Designing a minibinder against a Frankia RapZ C-terminal domain protein

The target is a RapZ C-terminal domain-containing protein from Frankia, possibly just one domain of it.

Target sequence: MTRYQITSGGYLHGDPGETDIEVDLRPYRDPHAAANLRYLTAHDQEVQDAVRGTPGVTDLVDETVARALALDEDEVTITSFCAGGRHRGPVAGEMIADGLRAAGGEVDLFHRDLGKAVVERAVREVDR

Starting binder, 70 residues: MSEEEENEEEKEILRAQRQIAVEIFLILVRMKRSGNFEDEEDRKILEEIEEGKRILKRILIFLNRKIKAL

Here is the predicted structure of the unmutated complex.
């Protein structure tokens, strides 16, 4: 039975390292820019709702789940990264984990950067 | 034929079914991403794509359970 290891994080806190599937959430709308969400995290329902409602995120999650299921390996590693590691990366990581568990996968999810301080306005590197 | 040989043959069939189900799921994801759904009739096809994805997830759960049981 395949085990899935998912790590979420932010590129501003370091690159994800080697992984079977790297998911980059930076092209997707950043809820961090909303004043009421700036200091919330993926544990907050408001952030979860914002990311799930972002165009293209559910499609990216569905594609990631399908690609992971197609790998015939004992262990599959997945990274789900955005700029800061507090919003898009962690929420997408939760969505991917939910999809893999629903398909019968054994999933470990680790939020690498969720507790780290907000990184101010490195906009050109993070908004791509 | 031993029970182990029969189980391995059944596992091979189930794994092939699982691979096909995953491939169909991926096709549906790609159709949604690249398709043009501007017509109202096309938007109904989009709903069928989403339902198909839900059905395939349930089928994958079933297949994984059967493989694990063998």
């Amino acid at each position: 039975m395949t085990r899935y290891q998912i790590t979420s994080g932010g590129y501003l806190h370091g690159d994800p390292g080697e992984t079977d599937i790297e998911v980059d959430l930076r092209p997707y709308r950043d809820p961090h820019a909303a004043a009421n969400l700036r200091y919330l995290t993926a544990h907050d329902q408001e952030v979860q709702d914002a990311v799930r409602g972002t165009p293209g995120v559910t499609d990216l999650v569905d594609e990631t789940v399908a690609r992971a299921l197609a790998l015939d390996e004992d262990e599959v590693t997945i990274t789900s990264f955005c700029a800061g590691g507090r919003h898009r990366g962690p929420v997408a990581g939760e969505m991917i984990a939910d999809g893999l568990r629903a398909a019968g996968g054994e999933v470990d999810l680790f939020h690498r950067d969720l507790g780290k301080a907000v990184v101010e306005r490195a906009v050109r590197e993070v908004d791509r | 034929m031993s029970e182990e040989e029969e189980n391995e043959e059944e596992k091979e069939i189930l794994r092939a079914q699982r691979q096909i189900a995953v491939e169909i799921f991926l096709i549906l994801v790609r159709m949604k991403r690249s398709g043009n759904f501007e017509d109202e009739e096309d938007r109904k096809i989009l709903e069928e794509i989403e339902e198909g994805k839900r059905i395939l997830k349930r089928i994958l759960i079933f297949l994984n359970r059967k493989i694990k049981a063998l």

The site centres on a target helix running from acidic D59, D62 and E63 to nonpolar A66, L69 and A70, with D72 just beyond and A102 to G105 alongside. The binder meets it with two helices. Nothing here is measured in a lab: structures and outcomes alike are computed. Each trial edits the incumbent, the best design so far, and residues are the binder's unless marked as the target's.

1. The V22→Q + L60→N variant is predicted to bind less avidly than the incumbent. V22 on helix 1 rests against target A66 and A70, while L60 on helix 2 grazes target L69. The variant cannot be placed reliably, but polar amides plausibly suit this nonpolar patch poorly.

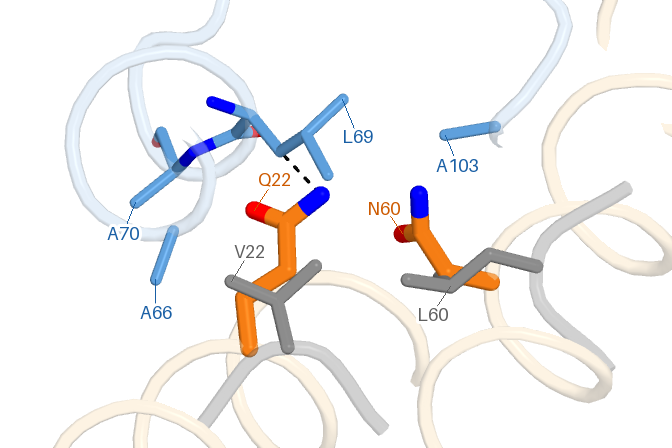
V22→Q + L60→N near target A66, L69, A70 and A103, with old side chains gray, new ones orange and target residues blue. These views use one predicted model apiece and draw its polar contacts as dashes; a bond that most other predictions lack is treated as absent in the text.

2. Q19→N + K32→E + K53→L leaves predicted binding about the same, so the incumbent stays. Q19 only brushes target A70, but K32 and K53 form salt bridges with target D59 and D62. Removing both lysines without a clear cost hints that those bridges are dispensable, though the variant's position is uncertain.

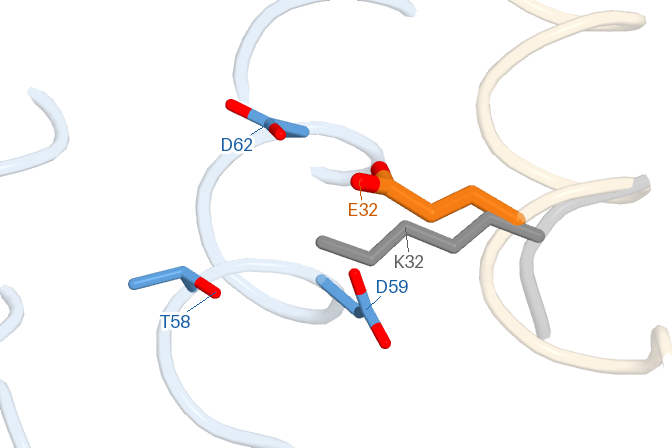
K32→E, overlaid on the earlier pose, near target T58, D59 and D62.

3. The computed effect of R33→E + K53→E on binding is detrimental. R33 on helix 1 pairs with target E63, and K53 on helix 2 with target D62. No dependable pose emerges, but two new carboxylates facing an acidic surface suggest repulsion.

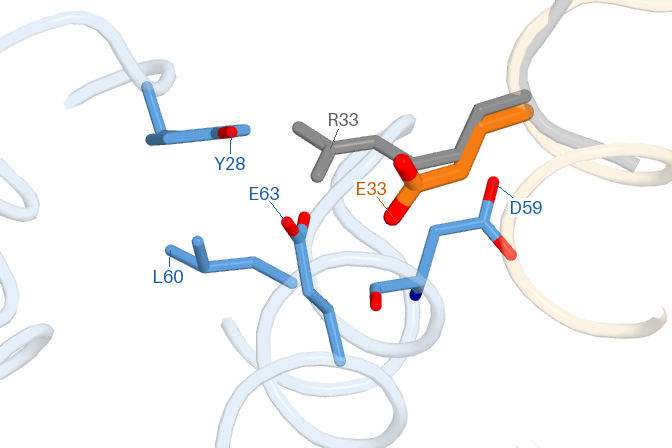
R33→E, overlaid on the earlier pose, near target Y28, D59, L60 and E63.

4. The K32→Q + R33→E variant is expected to bind less avidly than the incumbent. These neighbours normally bridge to target D59 and E63, and their new contacts are unresolved. Since trial 2 tolerates losing K32, suspicion falls on R33→E.

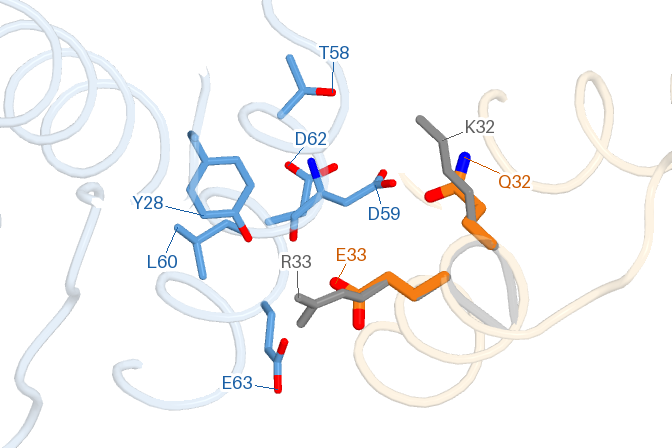
K32→Q + R33→E, overlaid on the earlier pose, near target D59, D62 and E63.

5. V29→I + R33→H + K53→D + K57→R gives a weaker predicted binder. V29 lies against target E63, R33 pairs with that same glutamate, and both lysines pair with target D62. Histidine is mostly neutral and aspartate could repel the acids, but with four edits and no trustworthy pose the cause stays open.

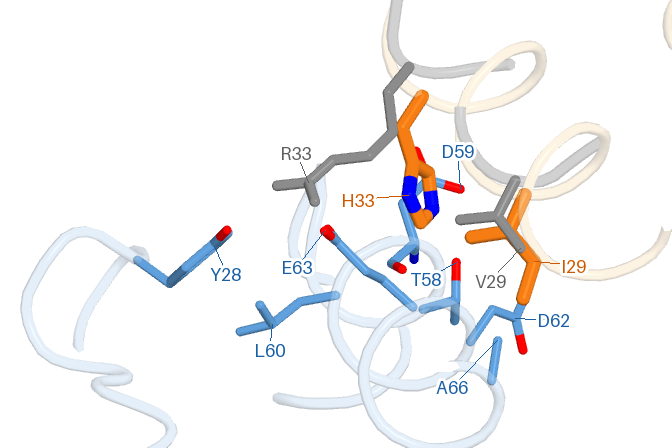
V29→I + R33→H, overlaid on the earlier pose, near target D59, D62, E63 and A66.

6. The modelled effect of R30→E + I61→V is neutral, and neither edit is kept. R30 sits near the like-charged target R67, whereas E30 finds no lasting partner. V61 leans on target A103 just as I61 does, so a smaller branched side chain seems adequate there.

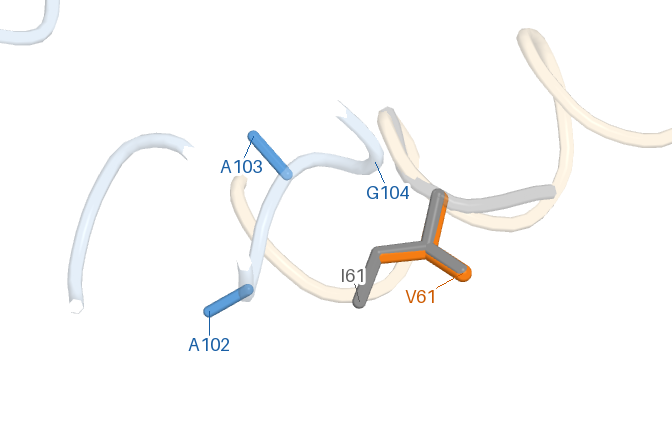
I61→V near target A102, A103 and G104.

7. The K53→Q + N64→Q variant is predicted to bind more avidly, and becomes the incumbent. Position 53 gives up its bridge to target D62 and only skims target D59. Position 64 trades a hydrogen bond to the backbone of target A103 for packing against target L69 and A103.

Elsewhere, R18, R65 and K68 gain hydrogen bonds to the backbone of target L69, A102 and G104, respectively. K32 stops packing on target D59, and E50 no longer crowds that acid. The gain may come from this wider reseating.

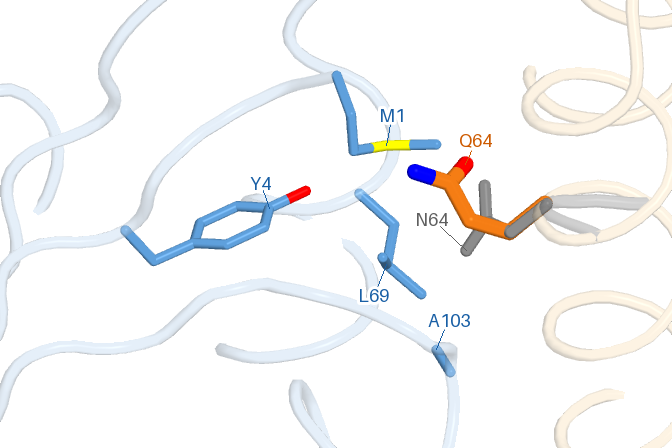
N64→Q near target M1, Y4, L69 and A103, with the old binder overlaid on the new pose.

8. R18→Q + I61→M + K68→E leaves the binder weaker in the prediction. R18 holds target L69 and bridges to target D72, I61 covers target A103, and K68 touches target M1 and bonds to target G104. The variant has no reliable placement, and disturbing three contact points at once may simply be too much.

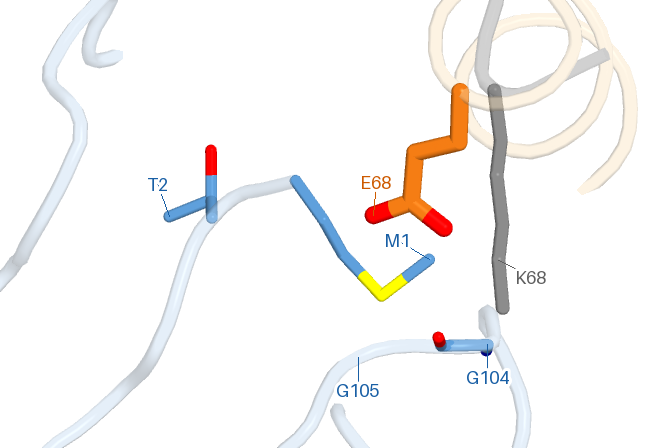
K68→E near target M1, T2, G104 and G105.

9. The predicted effect of Q64→T + K68→I is favorable, and both edits carry forward. Near the end of helix 2, T64 keeps target A103 but releases target L69. I68 settles against target G104, giving up lysine's hydrogen bond and its contact with target M1. L60 now reaches target A66, while R18 loses its bridge to target D72. Compact, branched side chains may fit this shallow surface better than long polar ones.

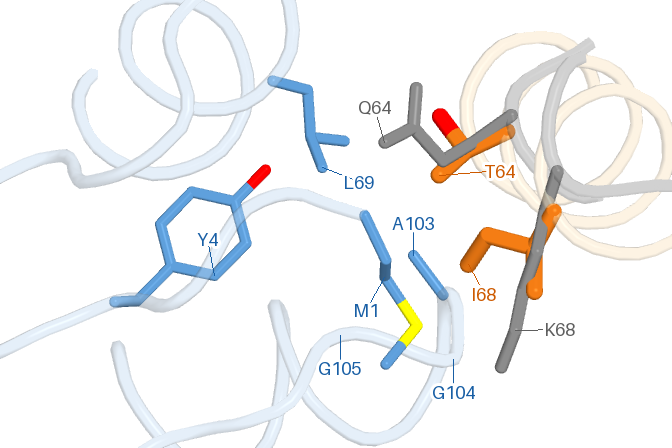
Q64→T + K68→I near target M1, L69, A103 and G104.

10. The R15→Q + I61→Q variant is expected to bind far less avidly than the incumbent. It removes the charge that pairs with target D72 and puts an amide where isoleucine covers target A103. Either could be costly, and no credible pose is available to separate them.

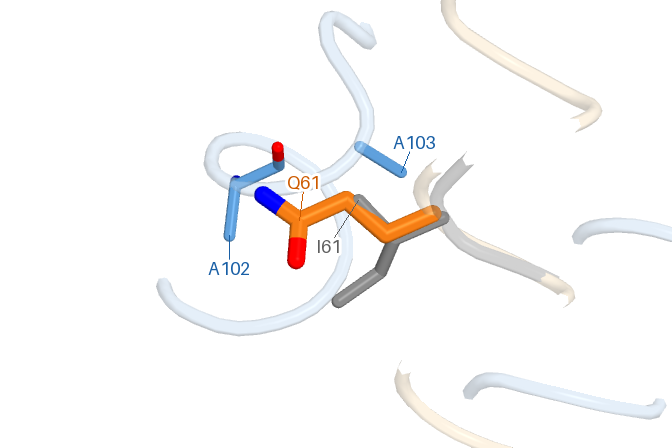
I61→Q, overlaid on the earlier pose, near target A102 and A103.

11. E4→K + Q19→L + E23→D + R54→A makes a stronger predicted binder and the new incumbent. Where Q19 hardly reaches target A70, L19 packs against it, extending the nonpolar face of helix 1. The other three positions have no consistent target contact before or after, so leucine is the likeliest contributor, though it is not tested alone.

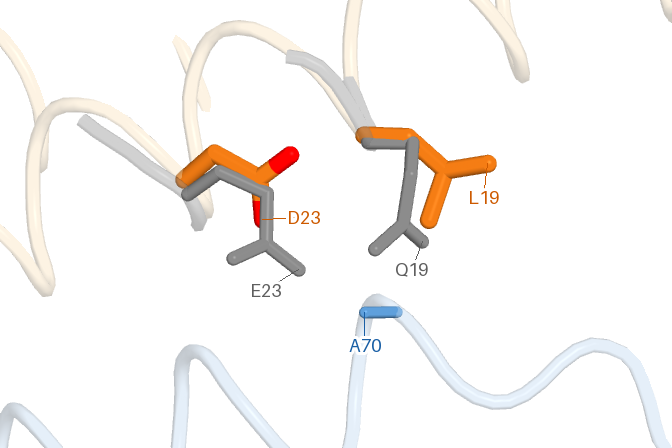
Q19→L + E23→D with target A70.

12. The computed effect of E3→Q + R15→K is favorable, and the pair is kept. K15 preserves arginine's salt bridge to target D72 and also packs against that residue, perhaps because it fits the gap better. Position 3 stays off the interface.

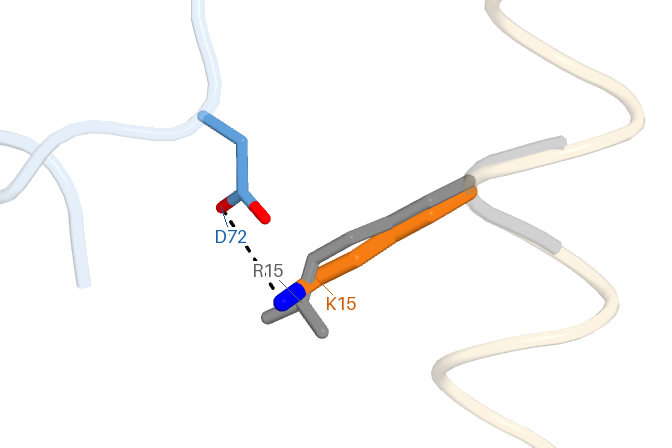
R15→K with target D72.

13. The I27→T + R58→A + L60→I variant is predicted to bind more avidly, and takes over as incumbent. Position 60 shifts from target A66 to target L69, where isoleucine's branching may fit more snugly. Positions 27 and 58 make no lasting target contact in either form. K32 regains its packing on target D59, although E12 comes close to the like-charged target D72.

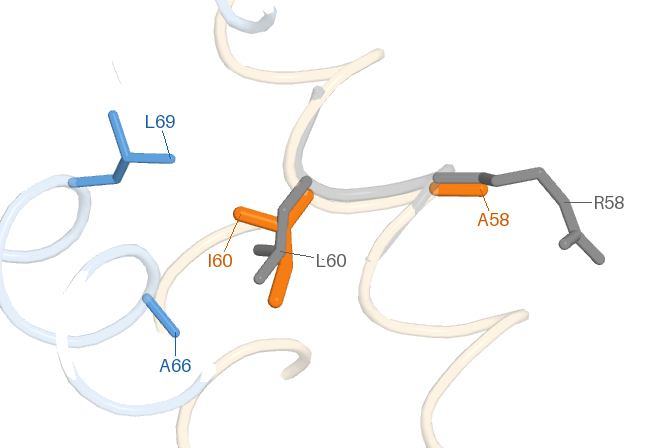
R58→A + L60→I near target A66 and L69.

14. E47→R + Q53→R leaves the binder weaker by prediction. In the incumbent, Q53 hydrogen-bonds to target D59. R53 makes that a salt bridge, but K32 loses its packing on the same aspartate, so the two cations may compete. Position 47 remains out of contact. An extra salt bridge is no guarantee of improvement.

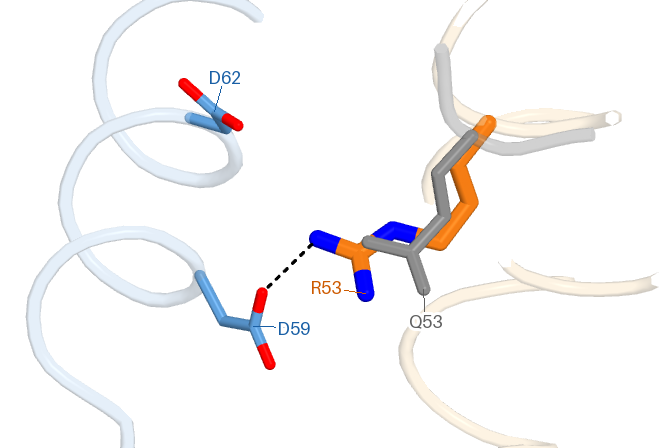
Q53→R near target D59 and D62.

15. The modelled effect of F25→H + Q53→Y + K57→N is strongly detrimental. F25 lies across target D62 and A66, Q53 bonds to target D59, and K57 bridges to target D62. The new arrangement is uncertain, but a more polar ring, a bulky tyrosine and a lost charge could together undo the hold on the acidic patch.

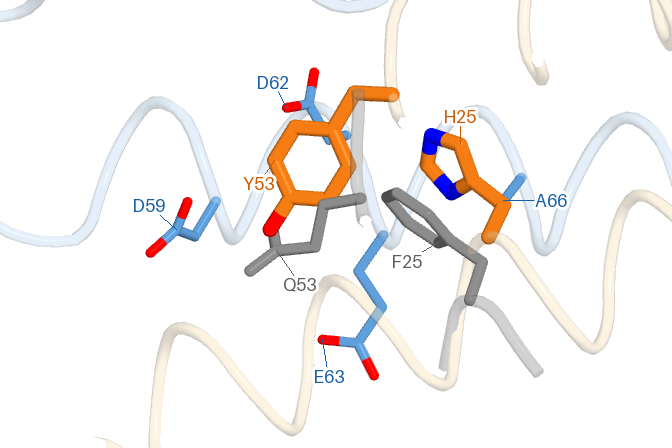
F25→H + Q53→Y near target D59, D62, E63 and A66.

16. The R33→M + Q53→V variant is expected to bind far less avidly than the incumbent. M33 loses the bridge to target E63 and merely grazes target Y28, while V53 loses the hydrogen bond to target D59. R65 also stops packing on target A103. Nonpolar replacements presumably leave these two acids short of partners.

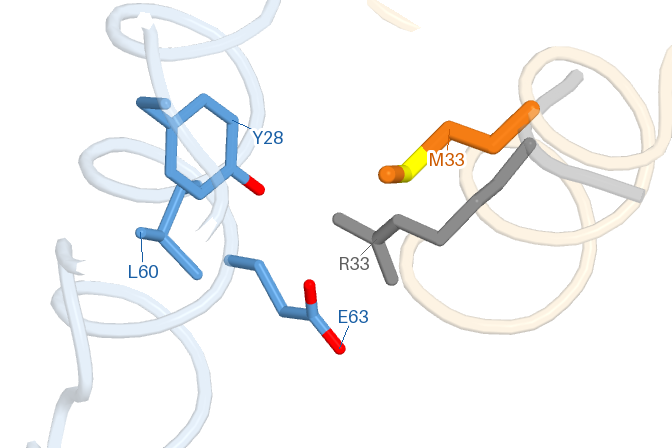
R33→M near target Y28, L60 and E63.

The best design comes from trial 13 and accumulates the edits of trials 7, 9, 11, 12 and 13. It is predicted to bind far better than the start, with a confidently modelled interface.

Final sequence: MSQKEENEEEKEILKAQRLIAVDIFLTLVRMKRSGNFEDEEDRKILEEIEEGQAILKAIIIFLTRKIIAL

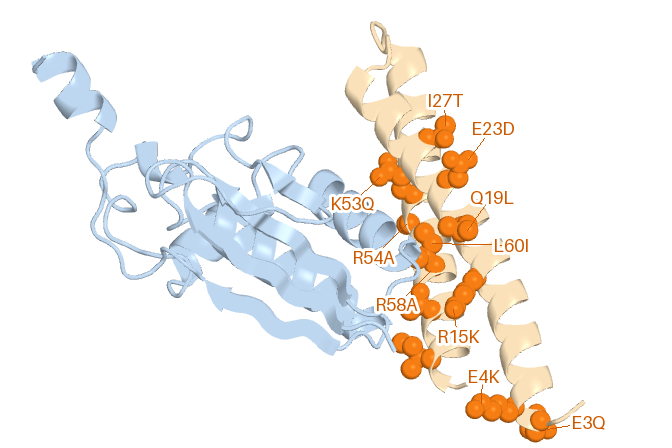
The final complex, with the target pale blue, the binder pale orange and side chains that differ from the start as orange spheres.

So what does this target want? The predictions favor a nonpolar centre with polar partners at its edges, though every trial combines edits, so single-position preferences are inferences. L19, V22, F25 and I60 cover target A66, L69 and A70. Compact, branched I61, T64 and I68 fit target A103 and G104, while R18 and R65 bond to the target backbone.

At the acidic end, the favored set is R33 for target E63, K57 for target D62, and neutral Q53 for target D59. K32 also contacts target D59 but seems less essential. At the other end, K15 pairs with target D72.

Avoid polar amides at 22, 60 and 61, acids at 33 and 53, and the assumption that more positive charge always helps. Above all, be wary of replacing R33, since every variant lacking it is predicted to bind worse.